The site on the bacterial ribonuclease P protein component posed a mixed chemical problem: arginines and lysines stood among hydrophobic side chains, and burying a charge is costly unless it finds a partner. An antibody Fv was varied against this surface. All structures and effects described here were computed, with predicted complexes assessed at the interface, and none was measured.

Target sequence: MIGIKVKGSFRFTKKQRITYPQDFRRVMKLGRRLSSQNFVLFLKRNDHLFHRLGVVIKKEIGPATFRNRMKRYLREFFRLHRHQIKGSYDIILMVKKGCSINRYQEAEEELKKLFVI

Starting Fv: VH: DVQLQESGPSLVKPSQTLSLTCSVTGDSDDIDLLSWIRKFPGNRLEYMGYVLFDGSTYYNPSLKSRISITRDTSKNQYYLDLNSVTTEDTATYYCANDITPYWGQGTLVTVSA VL: DIVLTQSPATLSVTPGNSVSLSCRASQSVRNILHWYQQKSHESPRLLIKFATTLVSGIPSRFSGSGSGTDFTLSINSVETEDFGMYFCQQDYTDHDTFGGGTKLEIK

Folding the sequences together gives this model.
């Protein structure tokens, strides 16, 4: 078996998702918290050699169509930009109440500032 | 400020279900994870479990078959159900947001025939 | 389970003197150890997080030290409002545990 690791892969796989409740709790409790107008960012170093993403969009944020669109924006941002984030982190992105984002570009601009990239 | 307040019966009979409510008032932006902790006579603390913002849960393995933690997002309320209680479940029960953290004032529940 | 052993169980002190409270873990928890204060009929209050980080609003006379398995909470010049119970907590694993507590009382 030949193992080849391709640097800079842009695929967003199941391994790169935070899914277990205990992992969410650990990142939220022990990680660093940063905030912007529309998002909260939690960051915790991990030992996986790749970033993982968890997306938090509570029901009260808006109708399902809006929540699904925001989920797509956050996942797309991660897929396109995770290689610009130095290190290896478990990353949680939470959408704040009153979120005013209507287009991907708006999310991207705000998230780049939040991640300092 | 966020305030957490436990409520429910102060006396429960053995074999019944202990049901408690945690009501959250004030700035609720900080309640993304709500935990239940109990303090036994003699000051021993036990972490019981938590519920996340999406309703997913973690339960202490020693309680897993008996415990349920749920939430009602429309009421800002969180619930603890502990089935089949015995006198060993006599304790002061707290709800807490252990991210920031805030603890409720606690409610003493006595399990007695 | 990670067992946290606090000592002494009771510590009597005259206000103005300094004290140190010990918490020992049965295995390494790195720096993922926190200190709480609980006064009679009150809820626990976080004092120190991550072994050494003083929580905002907590008086600077409180400090924490240690890592791995041995941790210390120090109170410099104890004040009358400091009497009560002190607990350490680890959440390094998914199964949080607490120490048995140290009661700080007036001598």
């Amino acid at each position: 078996m030949i193992g080849i690791k391709v640097k800079g892969s842009f695929r967003f796989t199941k391994k790169q998702r935070i899914t277990y409740p205990q992992d969410f709790r650990r990142v939220m409790k022990l990680g660093r918290r940063l905030s912007s107008q529309n998002f909260v960012l939690f960051l915790k170093r991990n030992d996986h050699l790749f970033h993982r993403l968890g997306v938090v969009i509570k029901k009260e944020i808006g109708p399902a169509t809006f929540r699904n669109r925001m989920k797509r924006y956050l996942r797309e941002f991660f897929r396109l930009h995770r290689h610009q984030i130095k290190g290896s982190y478990d990353i949680i992105l939470m959408v704040k109440k009153g979120c005013s984002i209507n287009r991907y570009q708006e999310a991207e601009e705000e998230l780049k500032k939040l991640f300092v990239i | 400020d966020v305030q957490l307040q436990e409520s429910g019966p102060s006396l429960v009979k053995p074999s019944q279900t202990l049901s408690l409510t945690c009501s959250v008032t004030g700035d609720s932006d900080d309640i993304d994870l709500l935990s239940w902790i109990r303090k036994f006579p003699g000051n021993r603390l036990e972490y019981m479990g938590y519920v996340l913002f999406d309703g997913s849960t973690y339960y202490n393995p020693s309680l897993k078959s008996r415990i349920s933690i749920t939430r009602d997002t429309s009421k800002n309320q969180y619930y603890l159900d502990l089935n089949s209680v015995t006198t060993e479940d006599t304790a002061t029960y707290y709800c807490a947001n252990d991210i920031t953290p805030y603890w409720g004032q606690g409610t003493l529940v006595t399990v007695s025939a | 389970d990670i067992v946290l052993t606090q000592s002494p169980a009771t510590l009597s002190v005259t206000p103005g003197n300094s004290v140190s409270l010990s918490c020992r873990a049965s295995q390494s928890v790195r720096n993922i150890l926190h200190w709480y204060q609980q006064k009679s009929h009150e809820s626990p209050r976080l004092l120190i997080k991550f072994a050494t980080t003083l929580v905002s609003g907590i008086p600077s006379r409180f400090s924490g030290s240690g890592s791995g398995t041995d941790f210390t909470l120090s109170i410099n010049s104890v004040e009358t409002e400091d009497f009560g119970m002190y607990f350490c907590q680890q959440d390094y694993t998914d199964h949080d545990t607490f120490g048995g507590g140290t009661k700080l009382e007036i001598k």

Numbering is sequential along each chain. Antibody residues are marked HC (heavy chain) or LC (light chain), and unmarked residues belong to the target. Each mutant was made from and compared with the parent, the best design up to that point.

## Mutant 1

HC D29Y+I31V+Y50D+T57I changed HC Y50, which lay against P21 and R25 and hydrogen-bonded to the backbone of P21 and Q22. HC D29, I31 and T57 had only grazed K97, K58 and P21, respectively. According to the prediction, the mutant held the target less well. No reliable pose emerged, and loss of the aromatic ring was a plausible but unisolated cause.

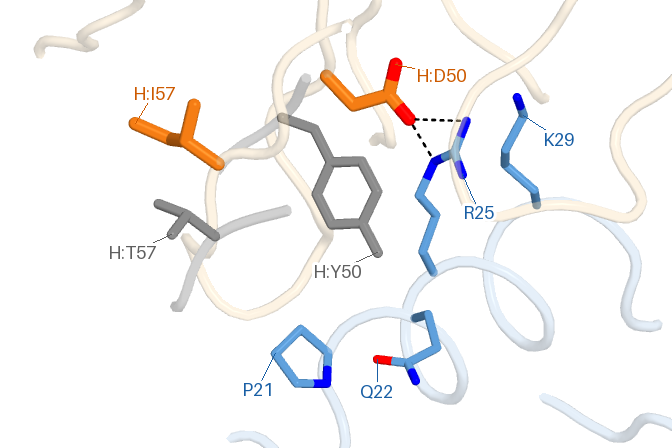
HC Y50D+T57I near P21, Q22, R25 and K29, with old side chains gray, new ones orange and target residues blue. These views use one predicted model apiece and draw its polar contacts as dashes; a bond that most other predictions lack is treated as absent in the text.

## Mutant 2

HC Y50W replaced the same tyrosine, beside P21, Q22 and R25, on its own. This variant was predicted to bind better and became the parent. Tryptophan gave up the backbone hydrogen bonds but packed against all three residues, while HC F53 lost K58 and HC I99 lost K29. A broader ring against the proline and arginine apparently outweighed those losses.

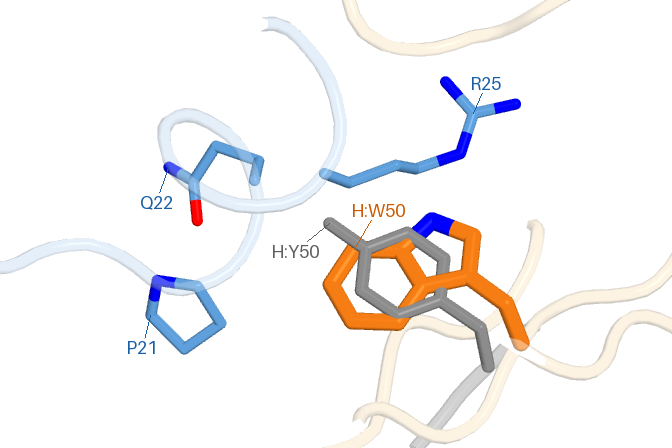
HC Y50W with P21, Q22 and R25.

## Mutant 3

HC L52M was combined with LC H34R+F50Y+D94A. HC L52 had rested on P21 and F24, LC F50 on L30, and LC H34 lightly on L30; LC D94 had touched Q22 and paired with R26. With these applied, predicted binding was sharply reduced. The pose was unresolved, but trading an acid for alanine and adding an arginine may have been unsuitable opposite a basic helix.

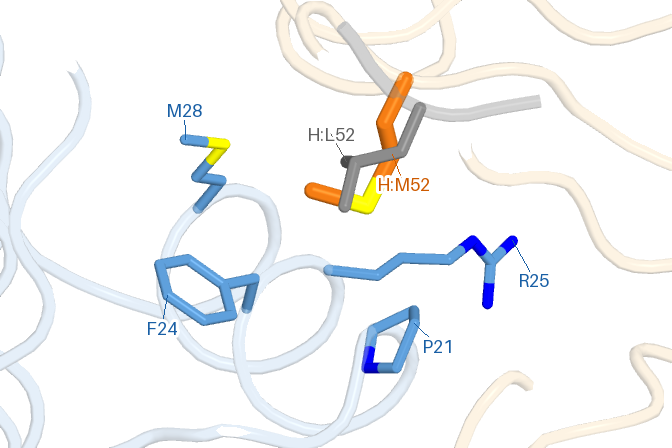
HC L52M with P21, F24, R25 and M28.

## Mutant 4

HC D98Y+I99V with LC F50P altered the salt bridges from HC D98 to R25 and K29, and the packing of HC I99 on M28 and LC F50 on L30. The predicted interaction was far weaker than the parent's. No dependable complex was obtained. Lost charge pairing, reduced hydrophobic surface and the proline's backbone constraint could each have contributed.

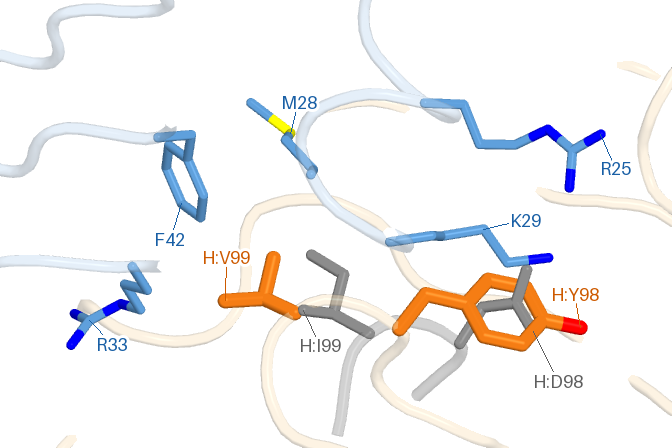
HC D98Y+I99V with R25, M28, K29, R33 and F42.

## Mutant 5

In HC D32W+L33Q+S56M+I99V, the replaced residues had packed on M28 (HC D32 and I99), R25 (HC L33) and P21 (HC S56), and HC D32 had also paired with K58. The prediction made this binder much worse at holding the target. Without a credible pose, crowding by tryptophan near M28 remained only a conjecture.

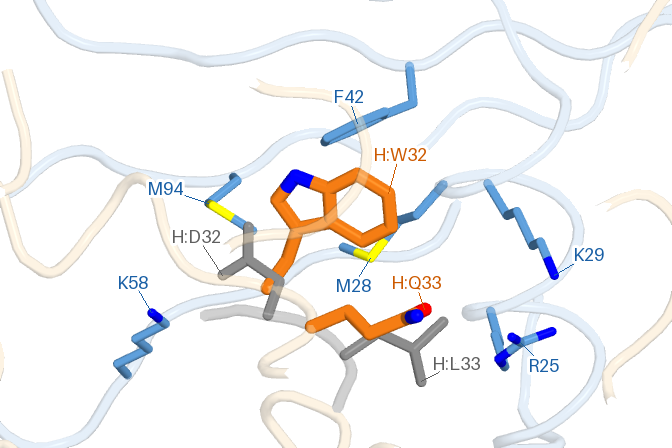
HC D32W+L33Q with R25, M28, K29, F42, K58 and M94.

## Mutant 6

HC D30N+W50Y+L52F changed a marginal contact with K58, the tryptophan covering P21, Q22 and R25, and the leucine on P21 and F24. The variant was expected to bind about equally, and the parent was kept. HC Y50 packed only on R25, while HC F52 added M28 and HC F53 moved from F24 and M28 to K58. HC D29 gained a backbone hydrogen bond with K58 but approached the like-charged E60. Gains and losses seemed to cancel.

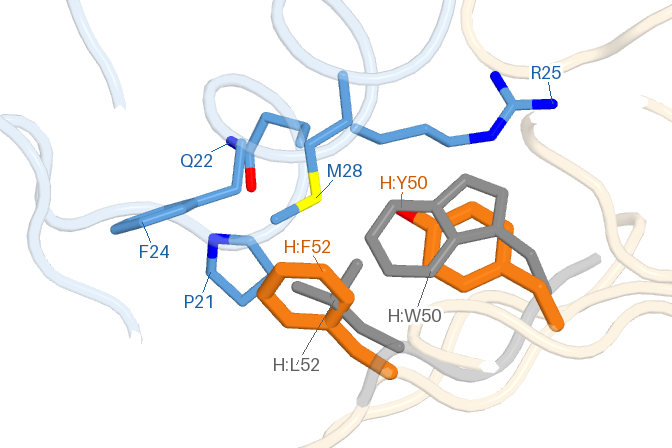
HC W50Y+L52F with P21, Q22, F24, R25 and M28.

## Mutant 7

HC D30N+I31D+D32N+D98E involved HC D30, which grazed K58, and HC I31, which had no stable contact. HC D32 had touched M28 and paired with K58, and HC D98 had bridged R25 and K29. Computed binding was greatly enhanced, and this mutant became the parent.

HC E98 kept both salt bridges, and HC N32 stayed on M28 and hydrogen-bonded to K58. HC D31 and S28 gained backbone hydrogen bonds with K58, HC D29 settled on M94 and K96, and HC N30 brushed R33. Better seating of the first HC binding loop, and perhaps glutamate's longer reach, could explain the gain, although no substitution was isolated.

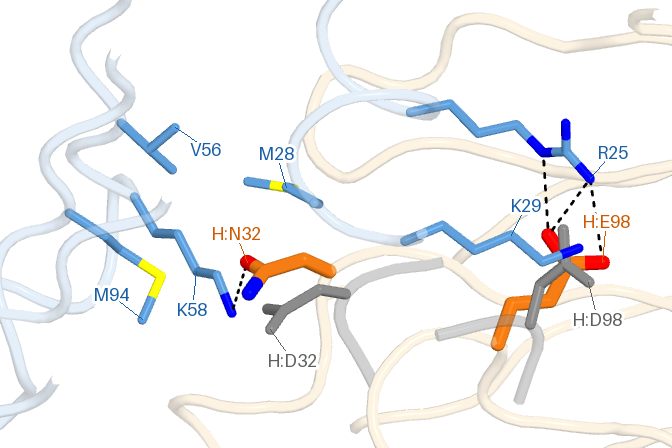
HC D32N+D98E with R25, M28, K29, V56, K58 and M94.

## Mutant 8

HC D29V replaced an aspartate that lay on M94 and K96 and hydrogen-bonded to the K97 backbone. Carrying it, the binder formed a weaker predicted interaction than the parent. Valine only skimmed R33, V40 and M94, and HC D31 lost its bond with K58. The carboxylate had probably helped hold the loop against this lysine-rich edge.

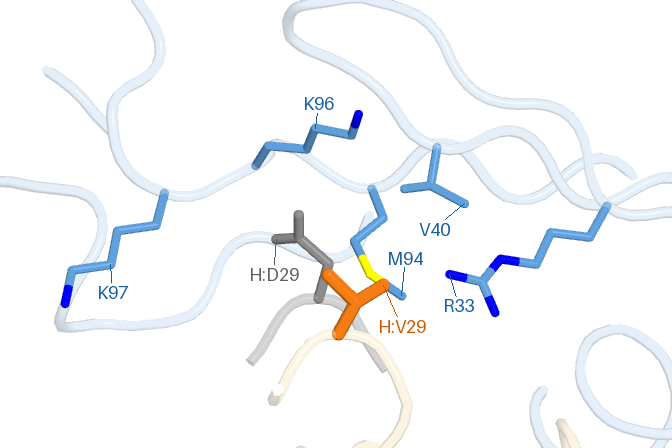
HC D29V with R33, V40, M94, K96 and K97.

## Mutant 9

HC L33Y+W50M with LC Y92N changed both HC residues packed on R25, including the cover over P21 and Q22, and an LC residue making a backbone hydrogen bond with R26. By prediction, the binder held the target no better or worse, so the parent stayed. The pose differed: HC Y33 met K29, HC M50 met R25 and K29, and LC N92 made a backbone bond with Q22. This alternative fit said little about the substitutions in the original pose.

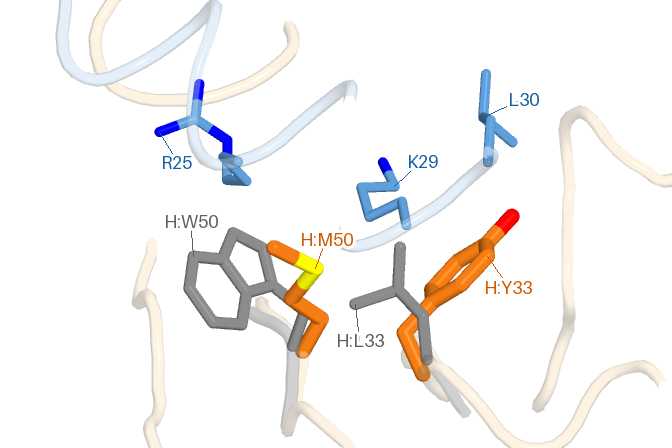
HC L33Y+W50M with R25, K29 and L30, the old binder laid onto the new pose.

## Mutant 10

HC L52F+S56R+E98D with LC I32T altered packing on P21 and F24 (HC L52), P21 (HC S56) and L30 (LC I32), along with the bridges from HC E98 to R25 and K29. The variant was predicted to bind far worse. HC D98 kept only R25, and LC T32 scarcely reached L30. HC F52 again gained M28 as HC F53 lost F24 and M28, and HC R56 bonded to the T19 backbone. Weaker engagement of K29 and L30 may have mattered, although aspartate had reached K29 in earlier parents.

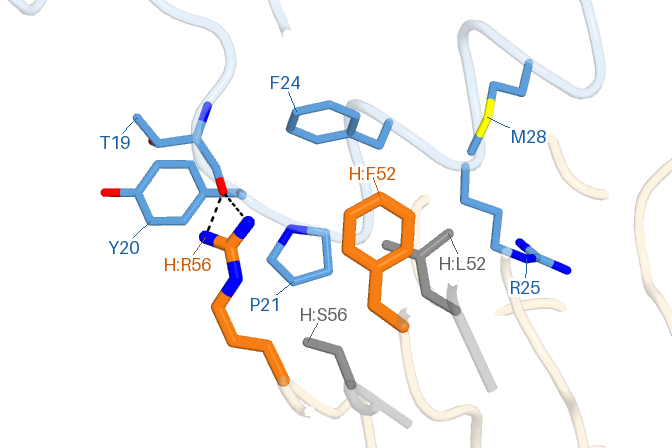
HC L52F+S56R with T19, Y20, P21, F24, R25 and M28.

## Mutant 11

HC S56W+E98L with LC F50W+D91E changed contacts with P21 (HC S56), R25 and K29 (HC E98), L30 (LC F50) and K29 (LC D91). With these applied, modelled binding fell steeply. The pose shifted, leaving HC L98 and LC W50 without stable partners, HC W56 on R25 and LC E91 on L30. HC S28 and D29 lost their hold on K58, M94 and K96. New packing on K29 and R26 apparently could not replace the salt bridges.

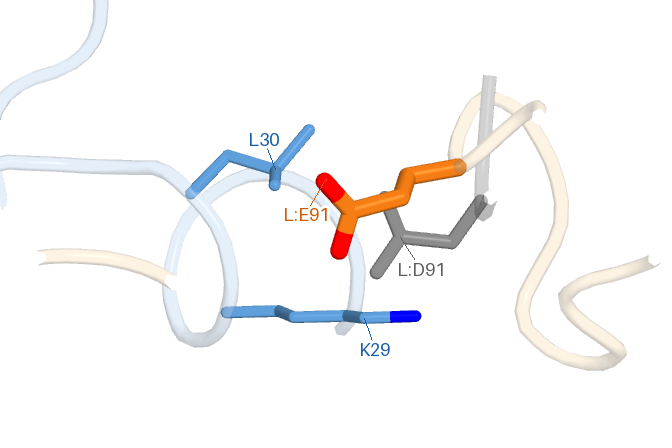
LC D91E with K29 and L30.

## Mutant 12

HC D31W with LC D91E+Y92E replaced residues making backbone hydrogen bonds with K58 (HC D31) and R26 (LC Y92), and the aspartate paired with K29. The computed interaction was far weaker than the parent's. LC E91 kept its salt bridge and LC E92 added one to R26, but the pose shifted. The first HC loop left K58, M94 and K96 for R33 and the backbone of M28 and G31. That displacement, possibly driven by tryptophan's bulk, seemed to outweigh the extra charge pair.

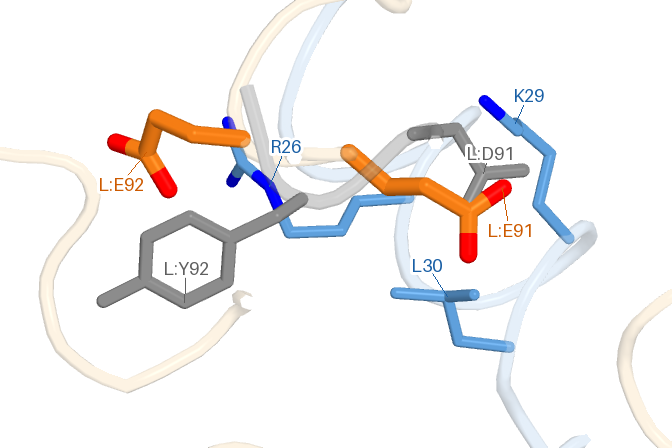
LC D91E+Y92E with R26, K29 and L30.

## Mutant 13

HC E98W alone replaced the glutamate bridging R25 and K29. According to the prediction, it made the binder much worse at holding the target. No trustworthy pose was found, and either added bulk or lost charge could have been responsible.

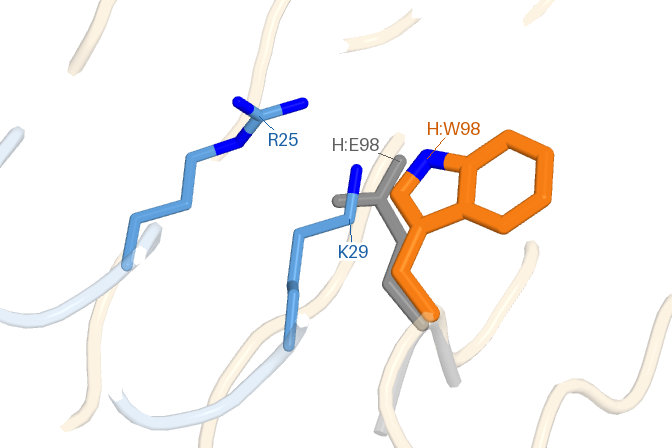
HC E98W with R25 and K29.

## Mutant 14

HC E98Q exchanged the same partner of R25 and K29 for a neutral residue of similar size. This variant was expected to bind far worse. In a different pose, glutamine only grazed K29 and L30. Because shape was nearly conserved, the result pointed to negative charge as the requirement.

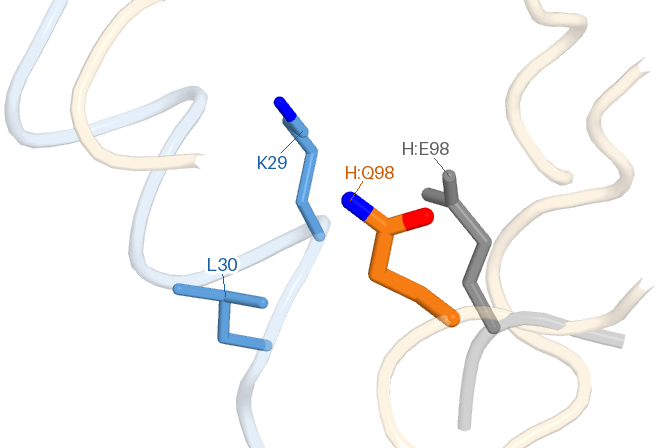
HC E98Q with K29 and L30, the old binder laid onto the new pose.

## Mutant 15

HC S28Q+N30H+E98Q with LC D96E changed a backbone hydrogen bond with K58, a faint contact with R33, and two acids that each paired with R25 and K29. Modelled binding was much reduced, and the pose was indeterminate. HC E98Q had been damaging alone, so the other substitutions could not be judged beyond their failure to rescue it.

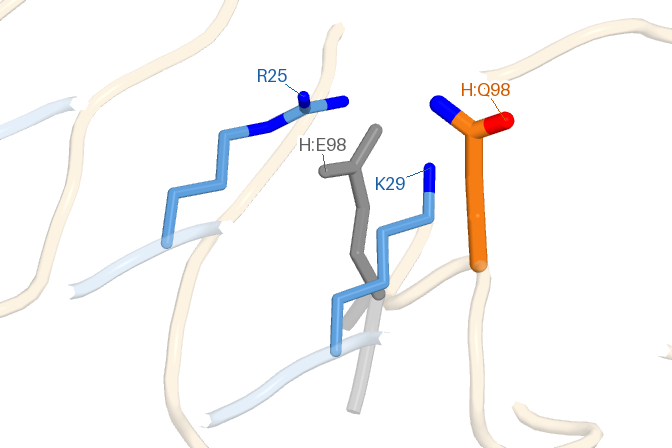
HC E98Q with R25 and K29, the variant laid onto the parent's pose.

## Mutant 16

HC N32V+Y58G with LC T52S replaced the asparagine that touched M28 and hydrogen-bonded to K58, plus two residues without stable target contacts. The predicted interaction was stronger than the parent's, and the substitutions were kept. HC V32 packed on M28 and K58, and HC F53 exchanged M28 for K58. Valine may have suited methionine and the aliphatic part of lysine, but indirect effects of the other substitutions, which still made no stable contact, were not excluded.

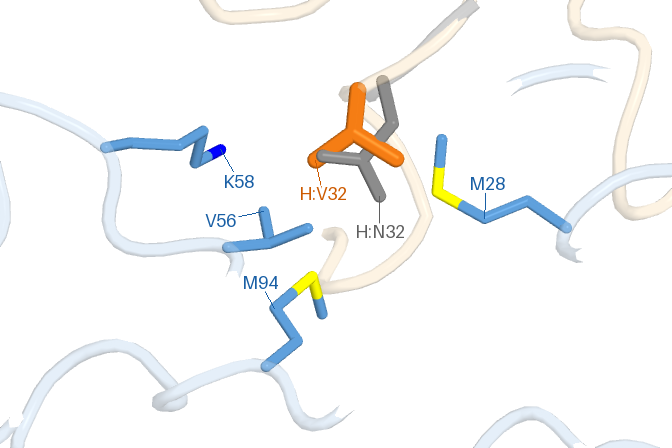
HC N32V with M28, V56, K58 and M94.

## Resulting design

Mutant 16 was the best overall, with a confidently modelled interface and far better predicted binding than the starting Fv. It carried HC D30N+I31D+D32V+Y50W+Y58G+D98E and LC T52S.

Final Fv: VH: DVQLQESGPSLVKPSQTLSLTCSVTGDSDNDVLLSWIRKFPGNRLEYMGWVLFDGSTGYNPSLKSRISITRDTSKNQYYLDLNSVTTEDTATYYCANEITPYWGQGTLVTVSA VL: DIVLTQSPATLSVTPGNSVSLSCRASQSVRNILHWYQQKSHESPRLLIKFASTLVSGIPSRFSGSGSGTDFTLSINSVETEDFGMYFCQQDYTDHDTFGGGTKLEIK

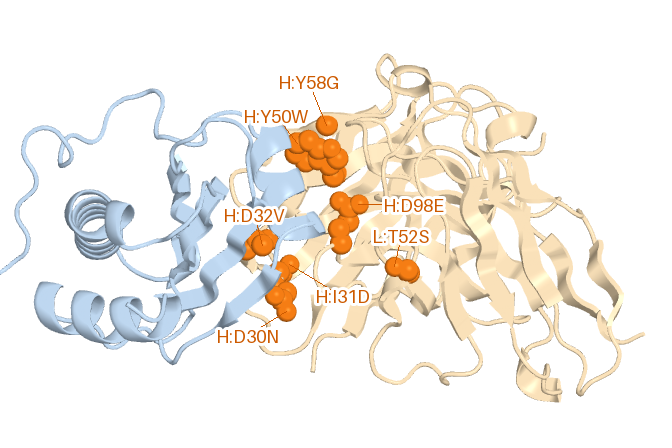
The final complex, with the target pale blue, the binder pale orange and side chains differing from the start as orange spheres.

## What the predictions favored

The predictions favored acids around the basic helix: HC E98 and LC D96 at R25 and K29, LC D91 at K29, and LC D94 at R26. A second anchor placed HC D29 at M94 and K96 and the HC D31 backbone at K58, with HC N30 at R33 and HC R71 at E60.

Nonpolar surface completed the fit. Tryptophan was preferred to tyrosine at HC 50, over P21, Q22 and R25. HC V32 and I99 covered M28, HC F53 covered V56 and K58, and LC I32 and F50 covered L30.

The clearest changes to avoid were loss of charge at HC 98 and valine at HC 29. Tryptophan at HC 31 or 32 and smaller residues facing L30 were also disfavored, although only in combinations. An added salt bridge did not rescue a design whose first HC loop had left K58, M94 and K96.